Target, a CheW-like domain-containing protein from a BD1-7 clade bacterium (possibly one domain of it): MTQHLQQFLHVQCQQFDLLVPVSQIHEVVGSAAAGTQADQHTLRWRDETLPVMNLTAQLTGQADQQVGDYLILSGAEGNHNVAVGVSQVVNIESLAEDAFSEIPQLDFPFNDYFDKAYVHPQRQQCIYRLKDMTLLAEVGEPT
Starting binder, a 63-residue minibinder: DRRRFRRRLRRAINFFMSNNDPEKGRRILETDLVILKDMLRNADAPYRDRIEDAIEVLEEVLA

Computed backbone of the complex, before any changes:
Amino acid sequence: MTQHLQQFLHVQCQQFDLLVPVSQIHEVVGSAAAGTQADQHTLRWRDETLPVMNLTAQLTGQADQQVGDYLILSGAEGNHNVAVGVSQVVNIESLAEDAFSEIPQLDFPFNDYFDKAYVHPQRQQCIYRLKDMTLLAEVGEPT
Amino acid sequence: DRRRFRRRLRRAINFFMSNNDPEKGRRILETDLVILKDMLRNADAPYRDRIEDAIEVLEEVLA
């Protein structure tokens, strides 16, 4: 029985290789094309002002991270989208669900962003699959 | 409190192994070890000590 393949956008955040399901992406906006419509906190996209999450900065802990591309993702709460900043787009990968492994759950912020890992058999390279953005919003409960 | 973290982790791994086929369970832990070592390569992560502890415990179990 042939396994169902799902398409992922392979992106990089400095030394991290990440997978984002193509079905979650409304658009990829290069930072040059965004121009003055983007700053550290917001991206003007169509008729919306989207919050920016600089994923490279989040993963490295360095706020001064250059965004090469913005991925426009759906937020499950309310009517808003999110602009996720990454360093660059690499290619598209087609992978079945059984190609992924669980990420060890050790109660650190890395577990908040990614749910699965693809361990590339030839290169021993790990590529991490991004969680649904609504799960990230759930982590930030107001106090 | 690295000793408490390692004890908790070892207990969780032993429980996991007792609930799985030994060969399949071992392969899963070996994959976990590969992932943890890859995560450790990014040395400026604030959780480096916890990752190192997890690697150490897994290597002990898989030895």

The site on the target is a largely greasy surface with a polar rim. P104, L106, F108, P109 and F110 form its core, A117, V119, C126 and Y128 line the neighboring strands, and Q15, F16, L59, T60, G61 and Q62 lie along one edge. The starting binder covers it with two helices. From helix 2, D32, I35 and L36 meet target P104, I35 also reaches A117 and V119, D38 touches C126 and hydrogen-bonds to Y128, and M39 lies on F108 and F110. N42, in the loop that follows, meets target Q15 and F16. From helix 3, Y47, R50 and I51 gather around target F108. Structures and binding effects alike are computed, not measured, and any of them could be wrong. The template is the best design so far, and each mutant is compared with it.

The I35T/Y47L/R50Y mutant is a poorer predicted binder than the template, which stays unchanged. In the template, I35 lies against target P104, A117 and V119, Y47 against F108 and P109, and R50 hydrogen-bonds to the backbone of L106. The model finds no reliable placement for the mutant, so its new contacts cannot be read. Threonine's smaller, more polar side chain may suit the greasy strand surface less well, but the three substitutions are not separated.

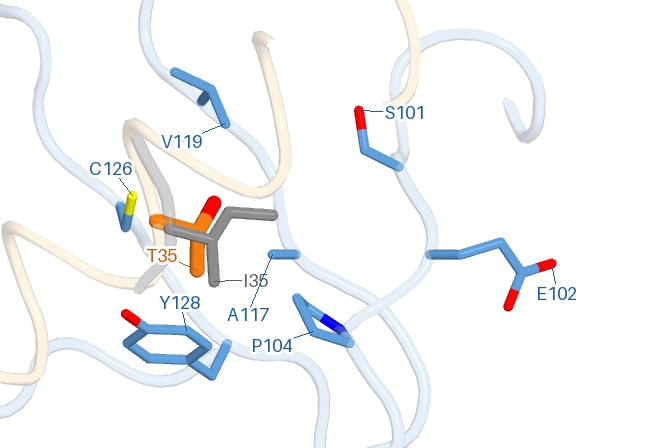
I35T in helix 2, with the mutant laid onto the template's pose, near target S101, E102, P104, A117, V119, C126 and Y128; the old side chain is gray, the new one orange and the target blue. Here and below, any dashes link polar atoms that lie close in one sampled model; only those that persist from model to model count as bonds in the text.

The L9V/I35L mutant is predicted to be neutral, and the template is kept. L35 holds the contacts of I35 with target P104, A117 and V119 and adds C126 and Y128. Position 9, in helix 1, has only a slight contact with target L106, which valine loses. Leucine and isoleucine are equally nonpolar and similar in size, which probably explains the small effect at position 35.

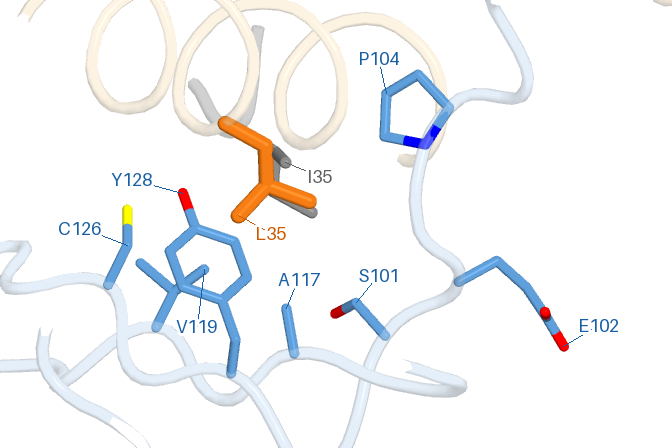
I35L beside target S101, E102, P104, A117, V119, C126 and Y128.

D44Q, in the loop before helix 3, also leaves predicted binding about the same, so the template does not change. D44 is only lightly in contact with target Q62, and Q44 adds a similarly light touch on T60. The substitution removes a negative charge, but with so little contact on either side, that charge seems to matter little here.

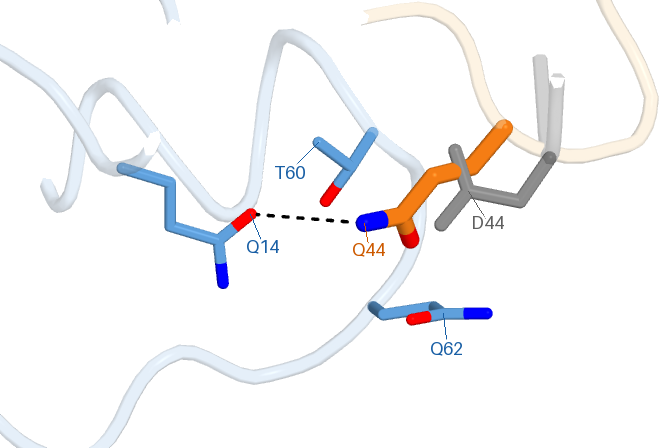
D44Q at the polar rim, with target Q14, T60 and Q62.

The F5M/M39Q mutant is predicted to be neutral, and it is not carried forward. Position 5 has no steady target contact before or after. Q39 keeps M39's contacts with target F108 and F110, reaches Y128, and forms a hydrogen bond to N111. That bond may offset the cost of placing a polar side chain among aromatic rings.

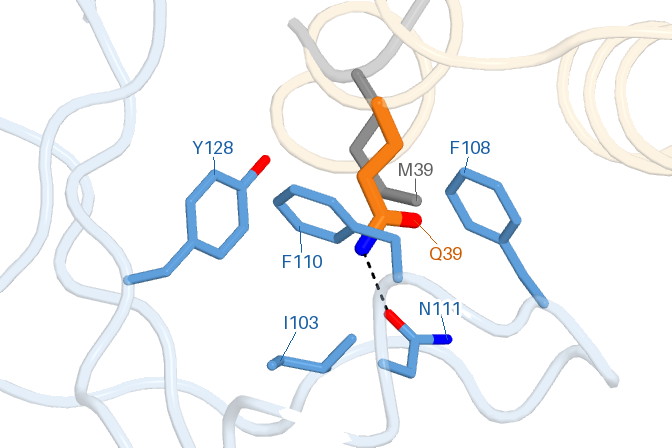
M39Q among target I103, F108, F110, N111 and Y128.

M39I is a better predicted binder than the template and becomes the new template. I39 touches target F108 and F110, as methionine does, and adds Y128. Glutamine reaches the same three rings without a predicted gain, so contact alone is not the answer; a side chain that is both nonpolar and in reach of all three is the likelier reason. Nearby, Y47 gains a hydrogen bond to the backbone of target L59.

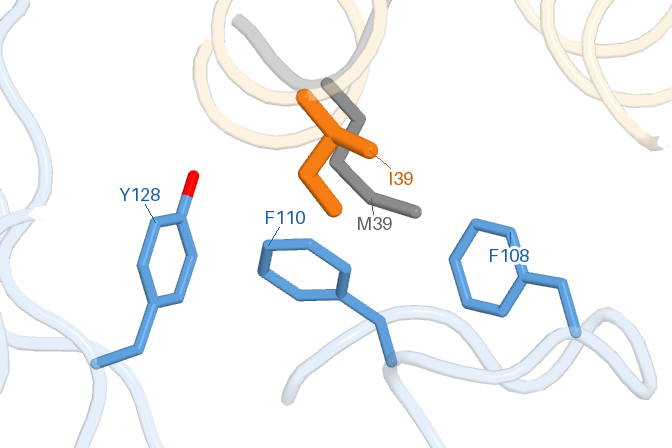
M39I facing target F108, F110 and Y128.

V34F is predicted to be neutral, and the template stays. V34 sits in helix 2 at the margin of the site, lightly touching target V119 and C126. The larger F34 lies against V119, Q124, Q125 and C126. The contacts do not explain why this added surface brings no predicted benefit; perhaps a large aromatic ring gains little beside the polar glutamines.

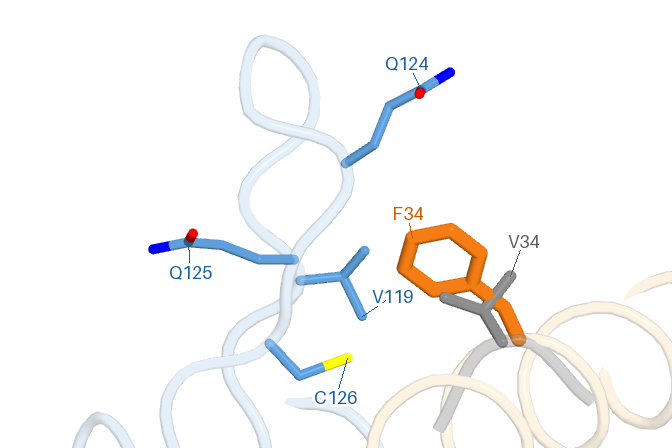
V34F beside target V119, Q124, Q125 and C126.

I51S is expected to hurt binding badly, and it is dropped. I51, in helix 3, rests against target F108, whereas S51 has only a trace of that contact. I39 also loses its contact with target Y128, while N42 gains a hydrogen bond from its backbone to Q15. Serine is small and polar, so it probably leaves the phenylalanine poorly covered.

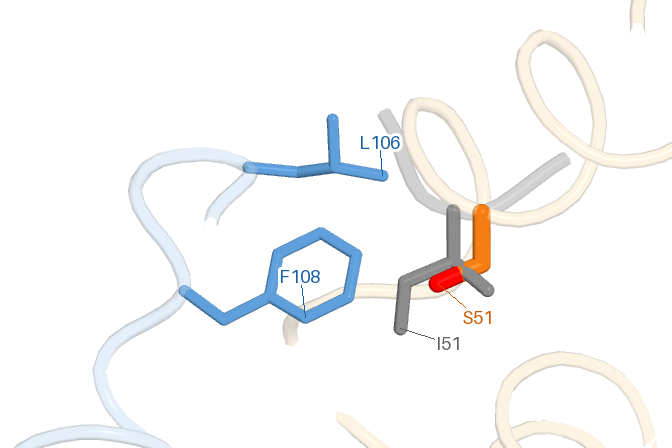
I51S near target L106 and F108.

The N42G/R50L/I51V mutant is a better predicted binder and becomes the template. R50 gives up hydrogen bonds to the backbone of target L106 and D107, but L50 still lies on L106. V51 keeps the contact with F108, and G42 loses most of N42's contact with Q15 and F16. Elsewhere, the side chain of R41 now hydrogen-bonds to the backbone of target Q15, and Y47 reaches F110. A nonpolar leucine may suit L106 well, though the gain belongs to the three substitutions together.

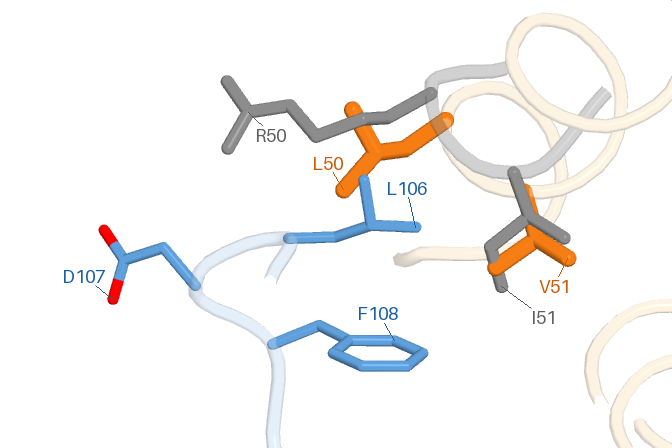
R50L and I51V in helix 3, near target L106, D107 and F108.

The D38E/R41E mutant is a much poorer predicted binder, and the template is retained. D38 touches target C126 and hydrogen-bonds to Y128, while R41 hydrogen-bonds to the backbone of Q15. In the mutant the binder sits differently: E38 turns to target Q15, T60 and Q62, and E41 has only a slight contact with Q62. Reversing the charge at position 41 may contribute, but the pair does not show which substitution matters more.

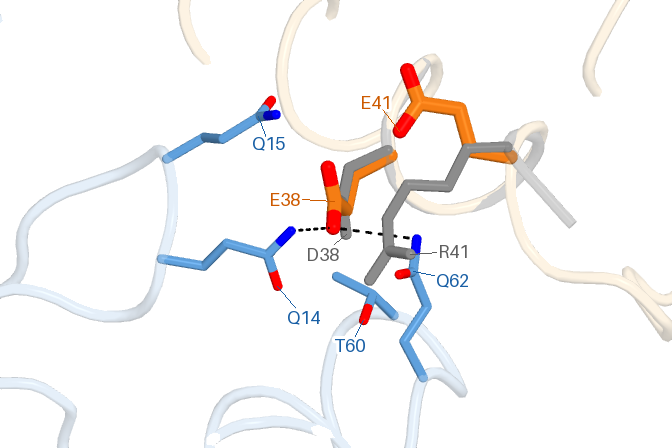
D38E and R41E, with the old binder laid onto the new pose, near target Q14, Q15, T60 and Q62.

The I35L/D38E/R41Y mutant is also expected to bind far more weakly, so nothing is carried forward. The pose shifts again. L35 now meets target F16, F110 and Y128 instead of P104, A117, V119 and C126, E38 makes only light contacts at the rim, and Y41 lacks arginine's hydrogen bond to the backbone of Q15. Tyrosine carries no positive charge, which may count against it, but the three effects cannot be told apart.

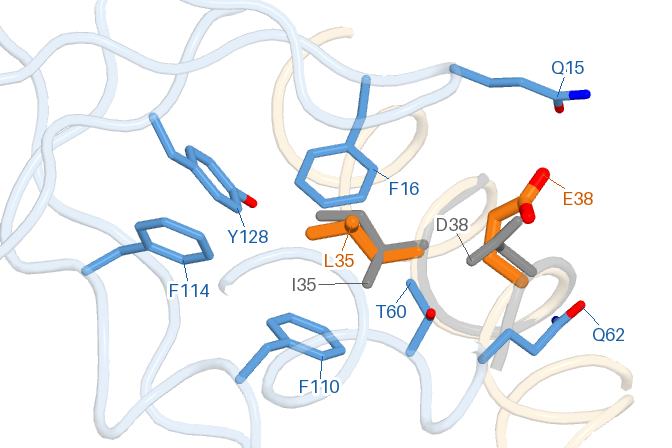
I35L and D38E, with the old binder laid onto the new pose, near target Q15, F16, T60, Q62, F110, F114 and Y128.

V34I leaves predicted binding essentially unchanged, and the template stands. V34 touches target Q124, and I34 has light contacts with V119, Q124 and C126. The two side chains are both nonpolar and differ little in size, in keeping with the flat result.

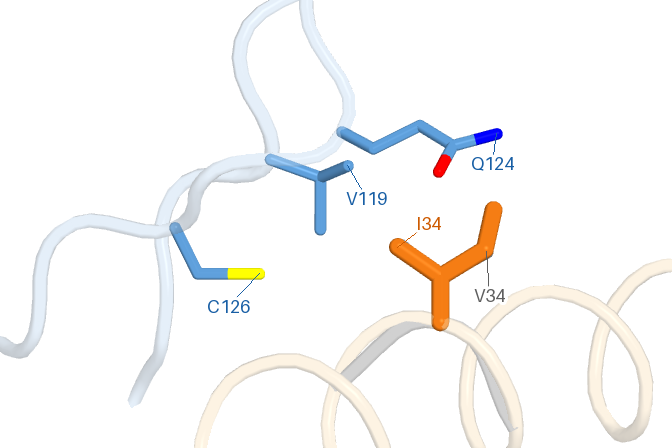
V34I near target V119, Q124 and C126.

The L36V/V51A/A54K mutant is a much poorer predicted binder and is set aside. In the template, L36 lies against target P104 and L106, V51 against F108, and A54 against L106. No dependable placement emerges for the mutant, so the fate of these contacts is unknown. Two nonpolar side chains shrink and a charged one arrives near a leucine, a combination that plausibly weakens greasy packing, with no way to divide the blame.

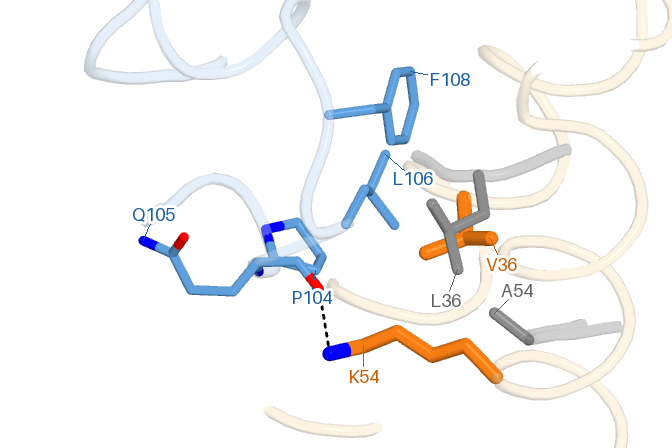
L36V and A54K near target P104, Q105, L106 and F108.

D32T is predicted to be deleterious, and the template remains. Both D32 and T32 touch target P104, so the direct contact does not explain the result. Around it, I35 loses its contact with P104, and Y47 its hydrogen bond to the backbone of L59. The lost negative charge is one possible cause.

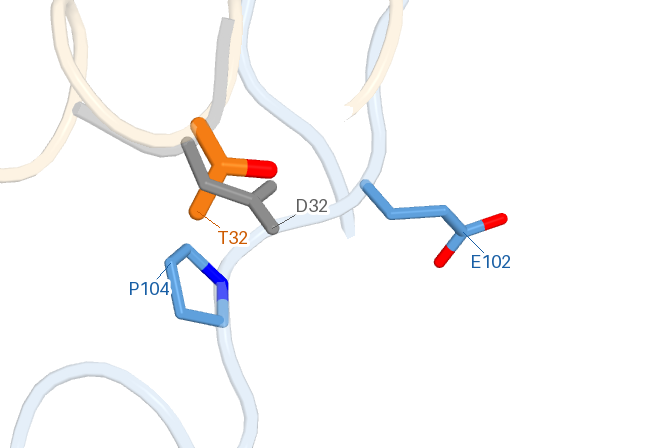
D32T near target E102 and P104.

L36M is a poorer predicted binder than the template, so leucine stays. L36 touches target P104 and L106; M36 keeps only P104. Methionine is nonpolar too, but its longer, more flexible side chain may settle less well here.

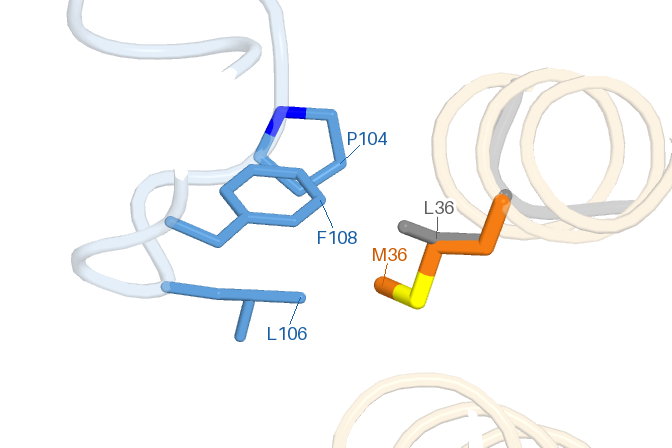
L36M near target P104, L106 and F108.

For the D32I/R41D/D44T mutant, predicted binding is much weaker, and the template is kept. I32 still touches target P104, and T44 gains a hydrogen bond to the backbone of T60. D41, however, has no steady contact in place of arginine's bond to the backbone of Q15, and I35 loses P104 and C126. The charge reversal at position 41 is a plausible contributor, not an isolated one.

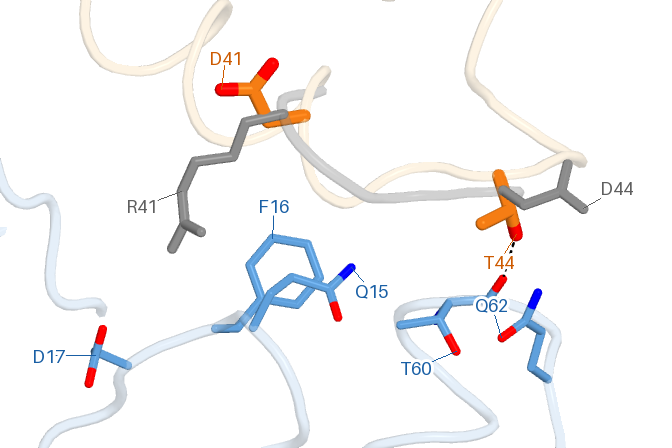
D44T and R41D near target Q15, F16, D17, T60 and Q62.

D38E, now alone, is predicted to be deleterious, and aspartate is retained. E38 still touches target C126 but loses the hydrogen bond to Y128, and R41 loses its own to the backbone of Q15. The charge is the same, so glutamate's extra length is the likely problem.

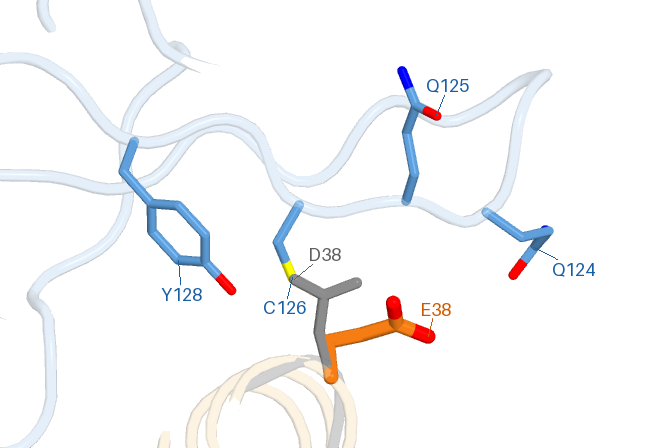
D38E near target Q124, Q125, C126 and Y128.

The A43V/E52R mutant is a better predicted binder and becomes the template. A43, in the loop, has no steady target contact, while V43 lies against F110. Next to it, D44 forms a backbone-to-backbone hydrogen bond with target L59 and touches T60 and G61, although Y47 loses its bond to L59 and its contact with F110. Position 52 touches nothing on the target before or after. The added nonpolar surface at V43 is a likely source of the gain, but a share from E52R cannot be excluded.

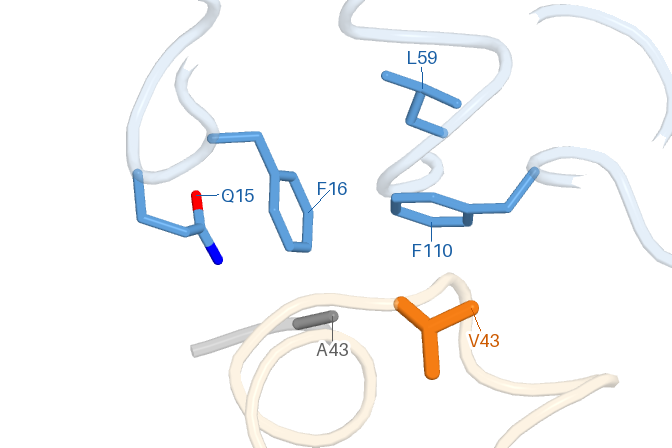
A43V near target Q15, F16, L59 and F110.

The G25A/V34I mutant is expected to bind less well, and the template does not change. Position 25 makes no steady target contact with either residue, and I34 keeps V34's light touches on V119, Q124 and C126. The losses lie elsewhere: F5 from target L106, V43 from F110, and D44's backbone bond with L59. V34I is neutral alone in an earlier template, which casts suspicion on G25A without proving it.

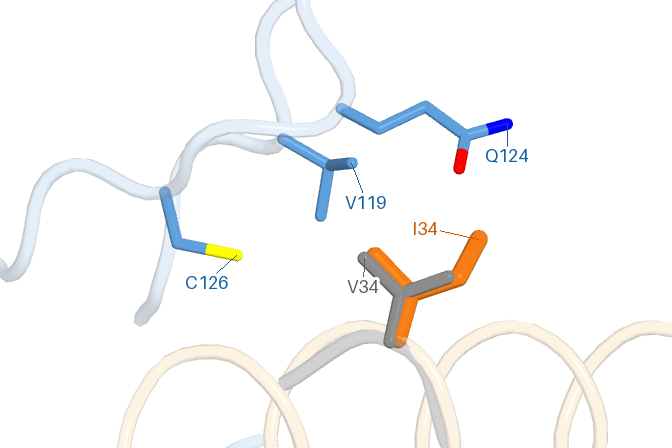
V34I near target V119, Q124 and C126.

D1S is a poorer predicted binder, so the template stays as it is. Neither D1 nor S1 has a steady target contact. V43 loses F110 and D44 loses G61, yet nothing in the contacts shows how a change at the chain's start would cause this.

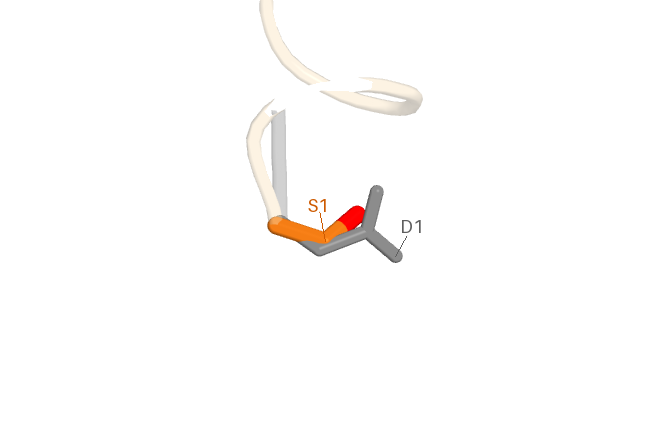
D1S at the start of the binder, with no target residue close enough to be drawn.

The last template, carrying M39I, N42G, R50L, I51V, A43V and E52R, is the best design overall and a far better predicted binder than the starting one.

Final binder: DRRRFRRRLRRAINFFMSNNDPEKGRRILETDLVILKDILRGVDAPYRDLVRDAIEVLEEVLA

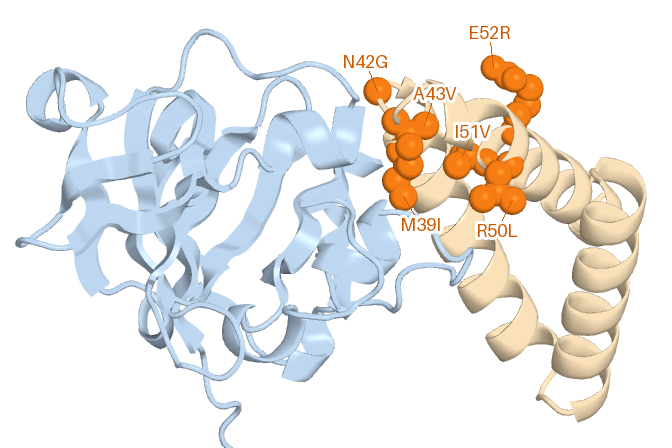
The whole final complex, with the target in pale blue, the binder in pale orange, and the side chains that differ from the start as orange spheres.

The predictions favor a binder that covers the target's greasy core with nonpolar side chains of fitting shape. Position 39 faces F108, F110 and Y128 and does best with isoleucine. Position 51 needs a nonpolar residue against F108: isoleucine and valine both serve, and serine is costly. Position 36 favors leucine over methionine against P104 and L106. Position 35 calls for a sizable nonpolar residue, with isoleucine and leucine about equal in the one comparison where the pose holds. Leucine at 50 and valine at 43 appear in improved designs, but only alongside other substitutions.

A few polar positions seem just as particular. Aspartate at 38 pairs with Y128, and even glutamate is predicted to weaken binding. Aspartate is also favored over threonine at 32. Arginine at 41 is best kept for its bond to the backbone of Q15, though every replacement there is tested only in combination.

What to avoid is small or polar side chains against F108, and longer or more flexible ones where a shorter one already fits. Extra bulk at position 34 earns nothing. Residues away from the target, such as D1, are not automatically free to change.